# Reading a nanobody interface on a HicB-like antitoxin, mutation by mutation

One histidine on a helix of the target sat under three different side chains of the starting binder: a tyrosine, a methionine and a tryptophan. A histidine is polar, yet its flat ring also offers a surface for other rings and greasy groups.

The target was a HicB-like antitoxin domain from a bacterial toxin-antitoxin system, in which the antitoxin neutralizes its partner toxin. The binder was a nanobody, a single antibody domain. All structures and binding outcomes described here were computed, and none was measured in a laboratory.

Target sequence: MRYTIIIEHGPENFSAYAPDFPGCVAAANTERETLALMKEALEMHIEDMRERGEPIPQPSEIREVEVAA

Starting nanobody: EVQLVESGGGLVQAGESLRLSCAASGSISSAYSAGWYRQPPGKQREGVAAIAPNDNTYYAESVKGRFAISKANAKNTVYLQMNSLRPEDTAVYYCKVLYPSGMYWGQGTQVTVSS

Residues are numbered sequentially along each chain, not by an antibody scheme. The histidine is target H45, touched by binder residues Y37, M103 and W105. Nearby, the binder's CDR1 and CDR2 lay over the target's loop and strand from P22 to A27, with N54, N56 and Y58 reaching toward N13, S15 and E8. CDR3 leaned on the helix that holds A41, M44 and D48.

## S33->A/N54->R/Y58->S

This candidate changed one CDR1 residue and two CDR2 residues of the starting design. Predicted binding was reduced, so the start remained the best design so far. S33 had hydrogen-bonded to the backbone of target V25, N54 had bonded to N13, and Y58 had bonded to E8 and S15 while covering Y17 and V25. The model gave no reliable placement for the new side chains. One plausible reason is that serine is too small to replace the broad tyrosine ring, but the three mutations were not separated.

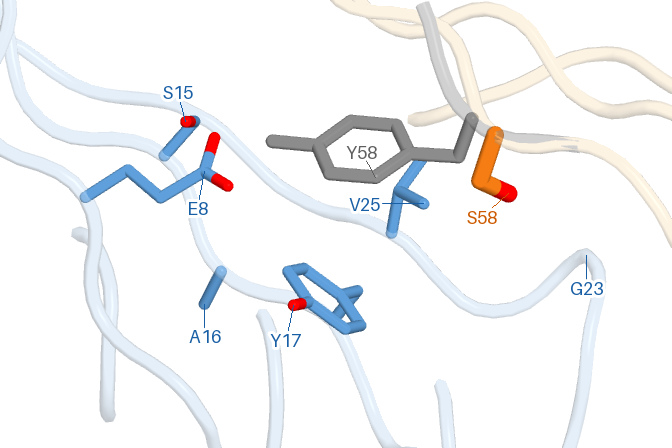
Y58->S on the binder, with the old side chain gray, the new one orange and target residues such as E8, S15, Y17 and V25 blue. Each close-up shows one of several predicted models, with close polar atoms joined by dashes; the discussion ignores those that don't recur across predictions.

## A50->W/N56->L/Y58->G

Three CDR2 mutations were made together, again on the starting design. The calculation disfavored the combination, and the start was kept. A50 had been a small contact against target G23 and V25, N56 had hydrogen-bonded to S15, and Y58 had made the contacts described above. The new arrangement could not be modelled with confidence. Glycine has no side chain with which to replace tyrosine's contacts, which may have contributed, though tryptophan and leucine arrived at the same time.

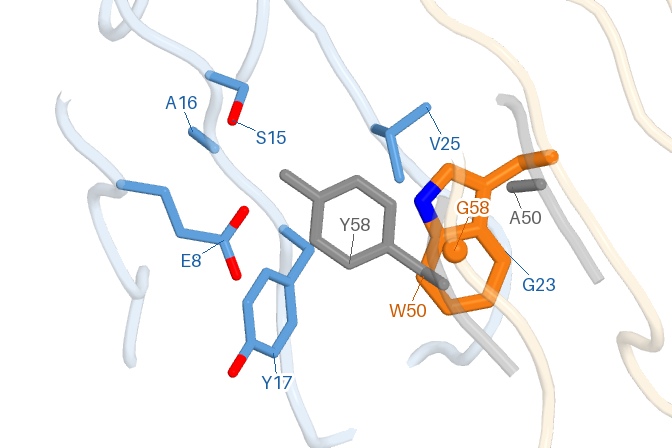
A50->W and Y58->G on the binder, beside target residues including E8, Y17, G23 and V25.

## Y32->I/P53->V

Here a CDR1 tyrosine and a CDR2 proline of the starting design both became branched aliphatic residues. The modelled interface improved greatly, and this candidate became the best design so far. Y32 had rested on target L37; I32 touched both L37 and A26. V53 kept the contact with A27 that P53 had made. Neighboring N54 also gained a hydrogen bond to S15 and contact with A27. Aliphatic side chains probably suit this nonpolar patch, but the pair was tested only together, so neither mutation can claim the gain.

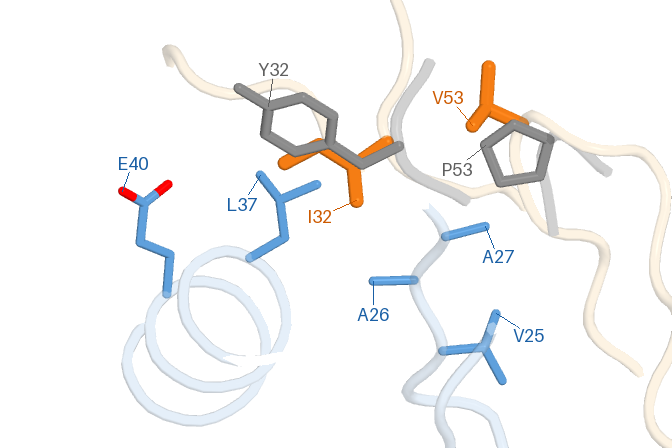
Y32->I and P53->V on the binder, near target residues A26, A27 and L37.

## A52->F/V53->R

Working from the new best design, this candidate altered two adjacent CDR2 positions. It was computed to be strongly unfavorable and was not carried forward. A52 had made only light contact with target V25, A26 and A27, while V53 had sat against A27. No dependable pose emerged for F52 or R53. Both replacements are much bulkier than the originals, and arginine also brings a charge to a nonpolar patch; either could have hurt.

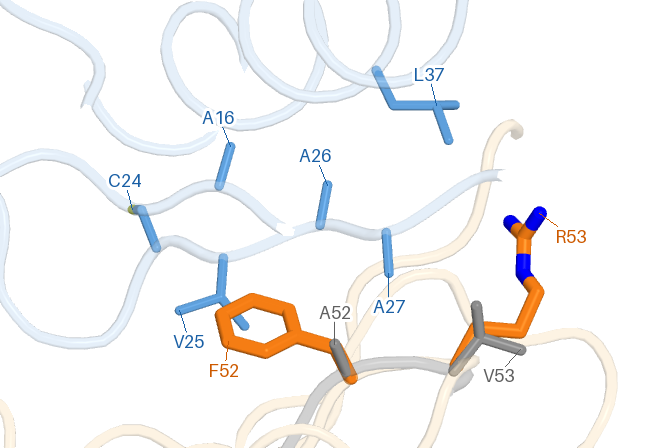
A52->F and V53->R, laid onto the earlier design's pose, near target residues V25, A26 and A27.

## S29->A/I32->F/V53->L

Two CDR1 mutations and one in CDR2 were combined on the best design so far. Predicted binding fell sharply, and the earlier design stood. Residue 29 had no steady contact with the target before or after. F32 kept L37 but lost A26, and L53 had only a faint contact with A27 where V53 had a firm one. The weakened hold on the two alanines may explain part of the drop, without showing which mutation mattered most.

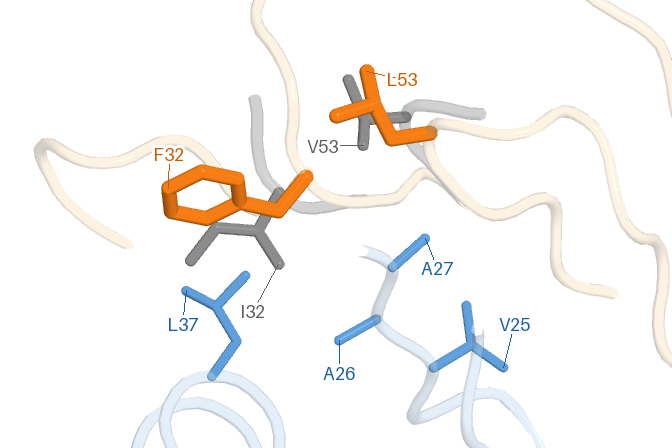
I32->F and V53->L on the binder, near target residues A26, A27 and L37.

## A52->L/Y58->W

Both mutations enlarged CDR2 side chains of the best design so far. Predicted binding was essentially unchanged, so the existing design was retained. L52 made fuller contact with target V25, A26 and A27. W58 reached P22 and G23 and stayed on V25, but gave up Y58's hydrogen bond to E8 and its contact with Y17. Elsewhere, A50 lost G23, N54 lost A27 and L98 lost M44. These gains and losses may roughly have offset one another.

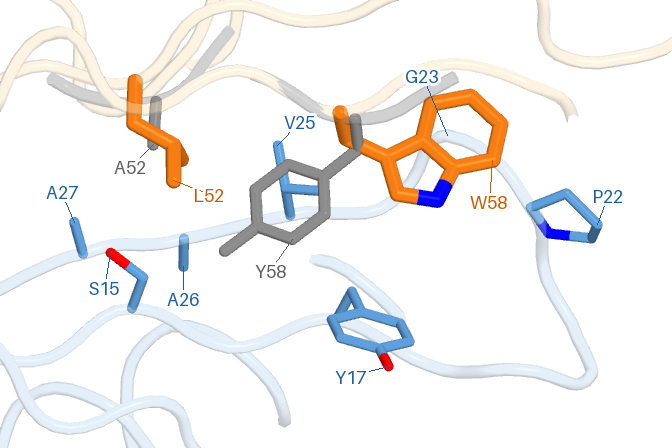
A52->L and Y58->W on the binder, near target residues including Y17, P22, G23, V25 and A26.

## I51->L/N56->L

This candidate placed two leucines in CDR2 of the best design so far. It was disfavored by the calculation and set aside. Residue 51 only grazed target V25 in either form. L56 still touched S15 but lost the hydrogen bond that N56 had made there. Y58 moved its contacts as well, gaining P22 and G23 while losing E8 and Y17. Leucine's side chain cannot hydrogen-bond, so the lost polar contact at 56 is a likely contributor, though not an isolated cause.

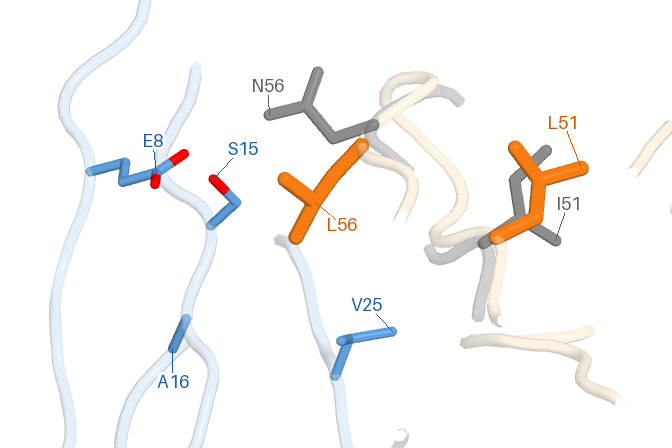
I51->L and N56->L on the binder, near target residues E8, S15 and V25.

## A50->V/A52->L/K96->A

Two CDR2 alanines were enlarged and a CDR3 lysine was cut short, all on the best design so far. Predicted binding was greatly reduced, and nothing was carried forward. A50 had touched target G23 and V25, A52 had lain lightly along V25 to A27, and K96 had hydrogen-bonded to H45. The modelled placement was too uncertain to show what replaced those contacts. Alanine cannot supply a side-chain hydrogen bond to H45, which may be part of the reason.

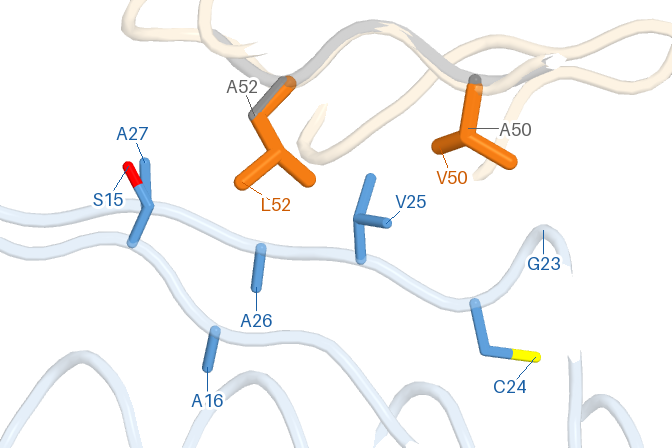
A50->V and A52->L, laid onto the earlier design's pose, near target residues G23, V25, A26 and A27.

## K96->F

This single mutation replaced the CDR3 lysine of the best design so far with an aromatic ring. The calculation strongly disfavored it, and lysine stayed. K96 had hydrogen-bonded to target H45, while the position of F96 could not be modelled reliably. Phenylalanine has no polar group to restore that bond, a reasonable explanation for the loss. Because nothing else changed, the outcome belongs to this position.

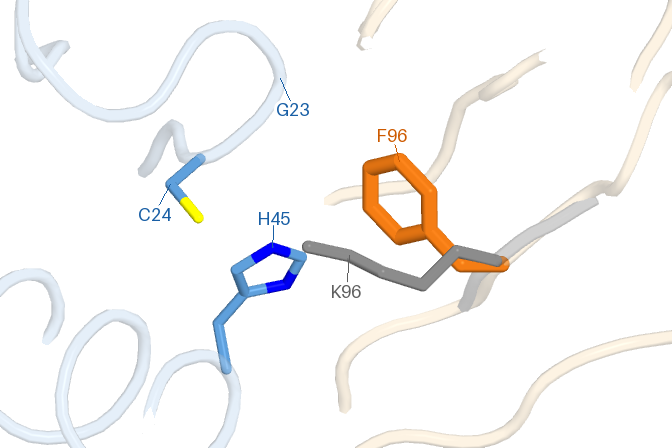
K96->F, laid onto the earlier design's pose, near target residues G23, C24 and H45.

## S33->G/A50->P/Y58->W

One CDR1 and two CDR2 mutations were added to the best design so far. The modelled interface deteriorated badly, and the design was not adopted. W58 kept the hydrogen bond to target E8 and the contacts with Y17 and V25, adding E8 and S15 to its packing. P50 kept A50's neighbors, G23 and V25. G33, however, lost the hydrogen bond to V25's backbone and most of its contact there. Glycine's missing side chain may therefore have mattered, but the contacts alone do not account for so large a drop.

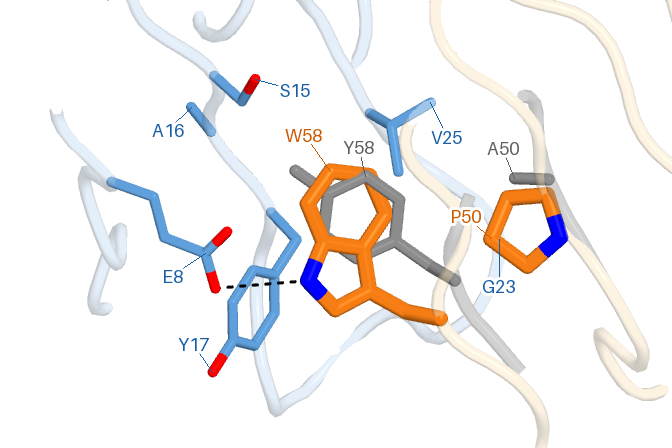
A50->P and Y58->W on the binder, near target residues E8, S15, Y17, G23 and V25.

## S33->L/A52->Y

This candidate put larger side chains at a CDR1 and a CDR2 position of the best design so far. Predicted binding was much worse, leaving that design in place. S33 had hydrogen-bonded to the backbone of target V25, and A52 had only brushed V25, A26 and A27. Neither new side chain had a trustworthy placement. The added bulk may have been hard to accommodate, although the pair leaves open where.

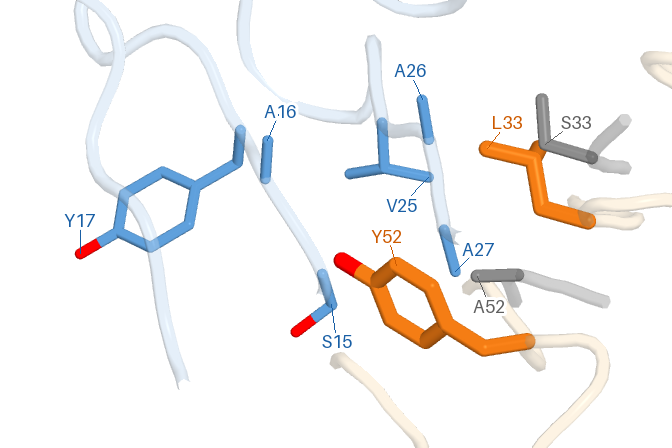
S33->L and A52->Y on the binder, near target residues including Y17, V25, A26 and A27.

## Y58->W

Here the CDR2 tyrosine of the best design so far became tryptophan, with no other mutation. Predicted binding was improved, and W58 was carried forward. Y58 had bonded to target E8 and covered Y17 and V25. W58 gave up that bond but covered Y17, P22, G23 and V25, while N56 picked up a hydrogen bond to E8. Y37 lost one to G23's backbone. Tryptophan's larger aromatic surface probably helped, and this time the gain can be assigned to the mutation itself.

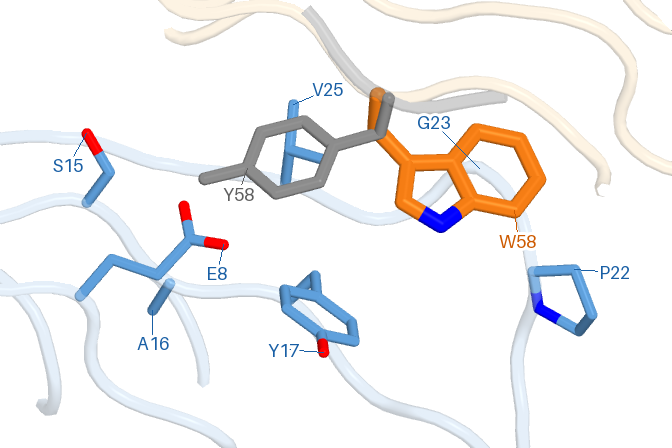
Y58->W on the binder, near target residues E8, Y17, P22, G23 and V25.

## A52->I/N54->L

Two CDR2 residues of the updated best design became aliphatic. The candidate was computed to be highly unfavorable and was dropped. I52 touched target V25, A26 and A27, where A52 had touched only A26. L54 kept N13 but lost the hydrogen bonds N54 had made to N13 and S15, along with contact to A27. I32 also lost A26, S33 lost its contacts with V25, and Y37 gained a hydrogen bond to G23's backbone. Leucine's inability to replace asparagine's polar contacts may have contributed.

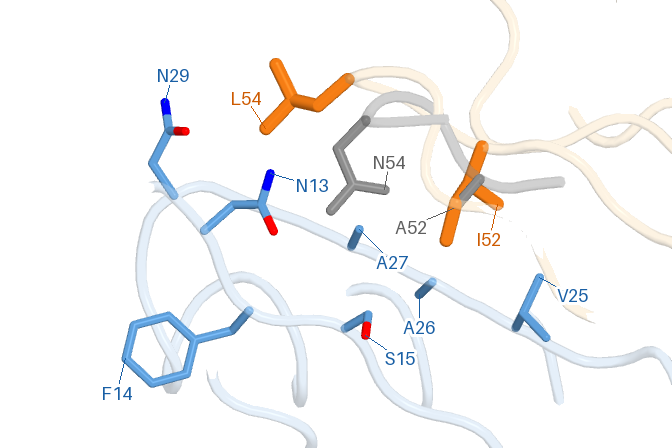
A52->I and N54->L on the binder, near target residues N13, S15, V25, A26 and A27.

## A52->K

This single CDR2 mutation gave the best design so far a long, positively charged side chain. Predicted binding dropped steeply, so A52 was kept. K52 formed a salt bridge with target E8 and touched S15, V25, A26 and A27, more than A52 ever had. Yet A50 lost G23, and N56 lost its bond to E8 and its packing against S15. Y37 regained a hydrogen bond to G23's backbone. The new side chain probably cost more at its neighbors than it added.

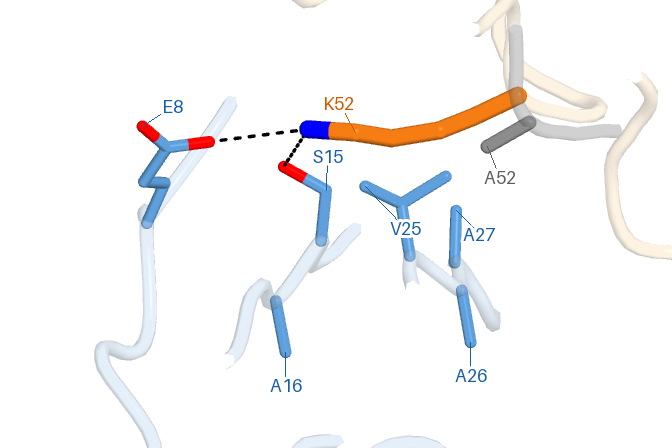
A52->K on the binder, near target residues E8, S15, V25, A26 and A27.

## N56->G

A single mutation removed the side chain of this CDR2 asparagine in the best design so far. Predicted binding was reduced, and N56 remained. It had hydrogen-bonded to target E8 and S15 and packed against S15; G56 had no steady contact at all. The loss of that polar side chain is the simplest explanation, and no second mutation clouds it.

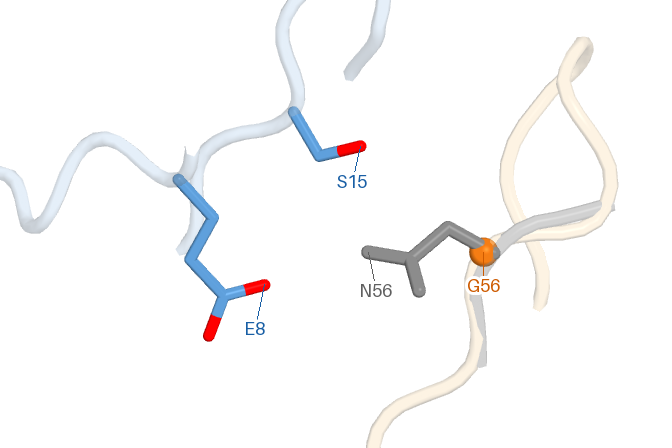
N56->G on the binder, near target residues E8 and S15.

## A50->Q/N56->Q/K96->H

This candidate put glutamines at two CDR2 positions and a histidine in CDR3 of the best design so far. It was strongly disfavored by the calculation and rejected. A50 had touched target G23 and V25, N56 had bonded to E8 and S15, and K96 had bonded to H45. The replacements had no dependable modelled positions. All three were polar, so polarity alone did not preserve predicted binding; which change did the damage is unresolved.

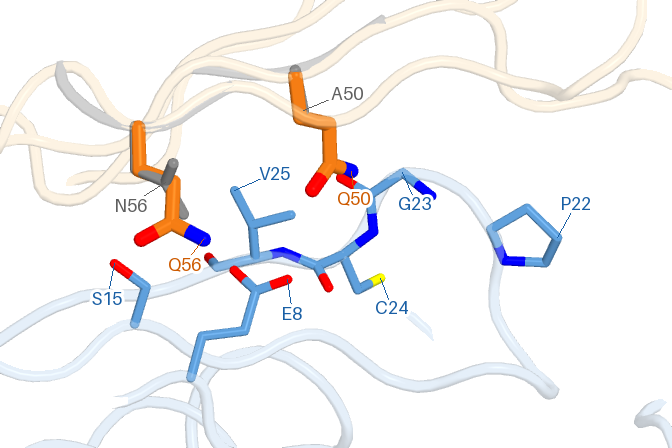
A50->Q and N56->Q, laid onto the earlier design's pose, near target residues E8, S15, G23 and V25.

## L98->Y

One CDR3 leucine of the best design so far became tyrosine. The result was a reduction in predicted binding, and L98 was kept. L98 had rested on target A41 and M44. Y98 kept A41, lost M44, and gained C24 and H45, including a hydrogen bond to H45. On paper that looks like a fair exchange, and the contacts do not explain the decline.

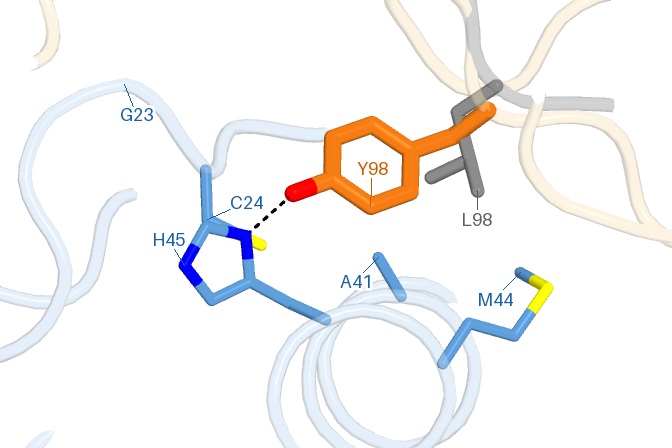
L98->Y on the binder, near target residues C24, A41, M44 and H45.

## I32->L/I51->P/Y99->F

Mutations in CDR1, CDR2 and CDR3 were combined on the best design so far. Predicted binding was much reduced, and none of them was retained. I32 had touched target A26 and L37, while I51 and Y99 had made only slight contact with V25 and M44 respectively. The new pose was not reliable enough to interpret. Proline restricts the backbone, which may have disturbed CDR2, but the combination does not test that separately.

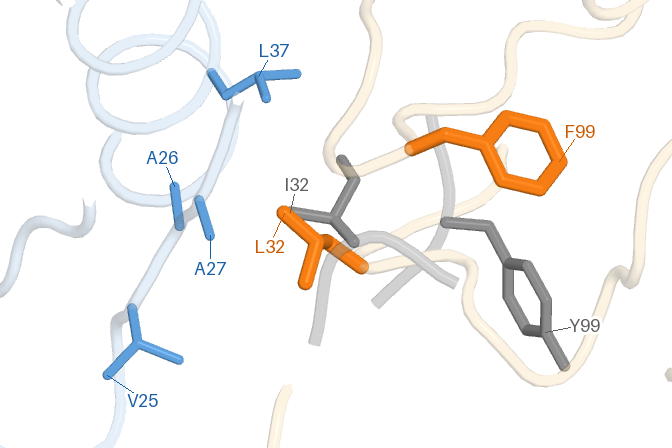
I32->L and Y99->F on the binder, near target residues V25, A26, A27 and L37.

## S33->M/V53->S/L98->V

This candidate changed one residue in each CDR of the best design so far. Predicted binding was improved, and it became the new best. M33 still packed against target V25, without S33's hydrogen bond to the backbone there. S53 exchanged V53's packing on A27 for a hydrogen bond to A27's backbone. V98 kept A41 but not M44. Methionine may compensate for the lost bond with more nonpolar surface, but the three mutations share the credit.

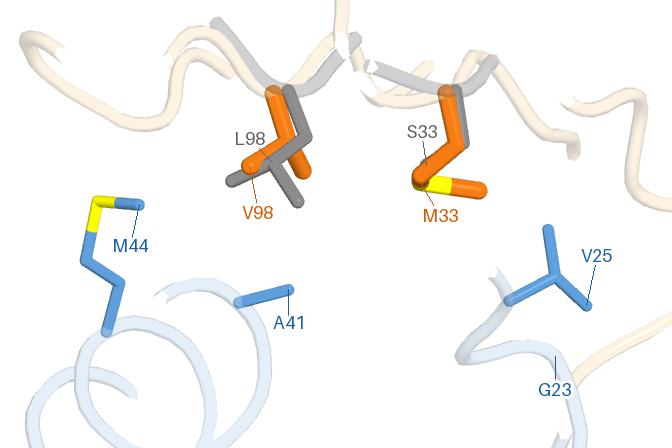
S33->M and L98->V on the binder, near target residues G23, V25, A41 and M44.

## The overall best design

The design carrying Y32->I, S33->M, P53->S, Y58->W and L98->V was the overall best. Its predicted binding was far better than the start's, and its interface was modelled with confidence.

Final nanobody: EVQLVESGGGLVQAGESLRLSCAASGSISSAIMAGWYRQPPGKQREGVAAIASNDNTWYAESVKGRFAISKANAKNTVYLQMNSLRPEDTAVYYCKVVYPSGMYWGQGTQVTVSS

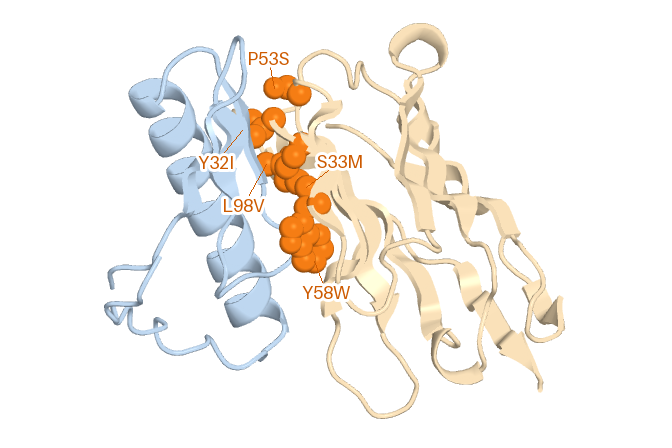
The whole final complex, with the target pale blue, the binder pale orange and the side chains that differ from the start shown as orange spheres.

## What this target wants from a binder

The clearest preference is at binder position 58. The predictions favor a broad aromatic side chain, with tryptophan above tyrosine, covering target Y17, P22, G23 and V25. Serine and glycine appeared only in losing combinations.

Beside it, the predictions favor asparagine at 56, facing E8 and S15. Glycine was worse there on its own, and leucine and glutamine did poorly in company. Asparagine at 54 also seems worth keeping for N13 and S15, although its replacements were never tested alone.

At 96, lysine is favored for its hydrogen bond to H45. Phenylalanine alone was much worse, and alanine and histidine were in combinations that failed. Y37, M103 and W105 surround the same histidine in the final model, but were never mutated, so their importance is inferred from contacts only.

Positions 50 and 52 are best left as alanine on present evidence. Lysine at 52 was harmful by itself despite its salt bridge, and no larger residue at either position appeared in an improved design. At 53, valine and then serine were in improved designs, while arginine and leucine were in poor ones, which tentatively favors a compact side chain near A27.

Isoleucine at 32, methionine at 33 and valine at 98 belong to the best design, but each arrived with other mutations, so their separate worth is unknown. At 98, tyrosine alone was unfavorable.

The predictions therefore favor broad aromatic cover at 58, polar side chains at 54, 56 and 96, and little bulk at 50 and 52. They also caution against counting contacts: K52 and Y98 both gained some, and both were predicted to bind less well.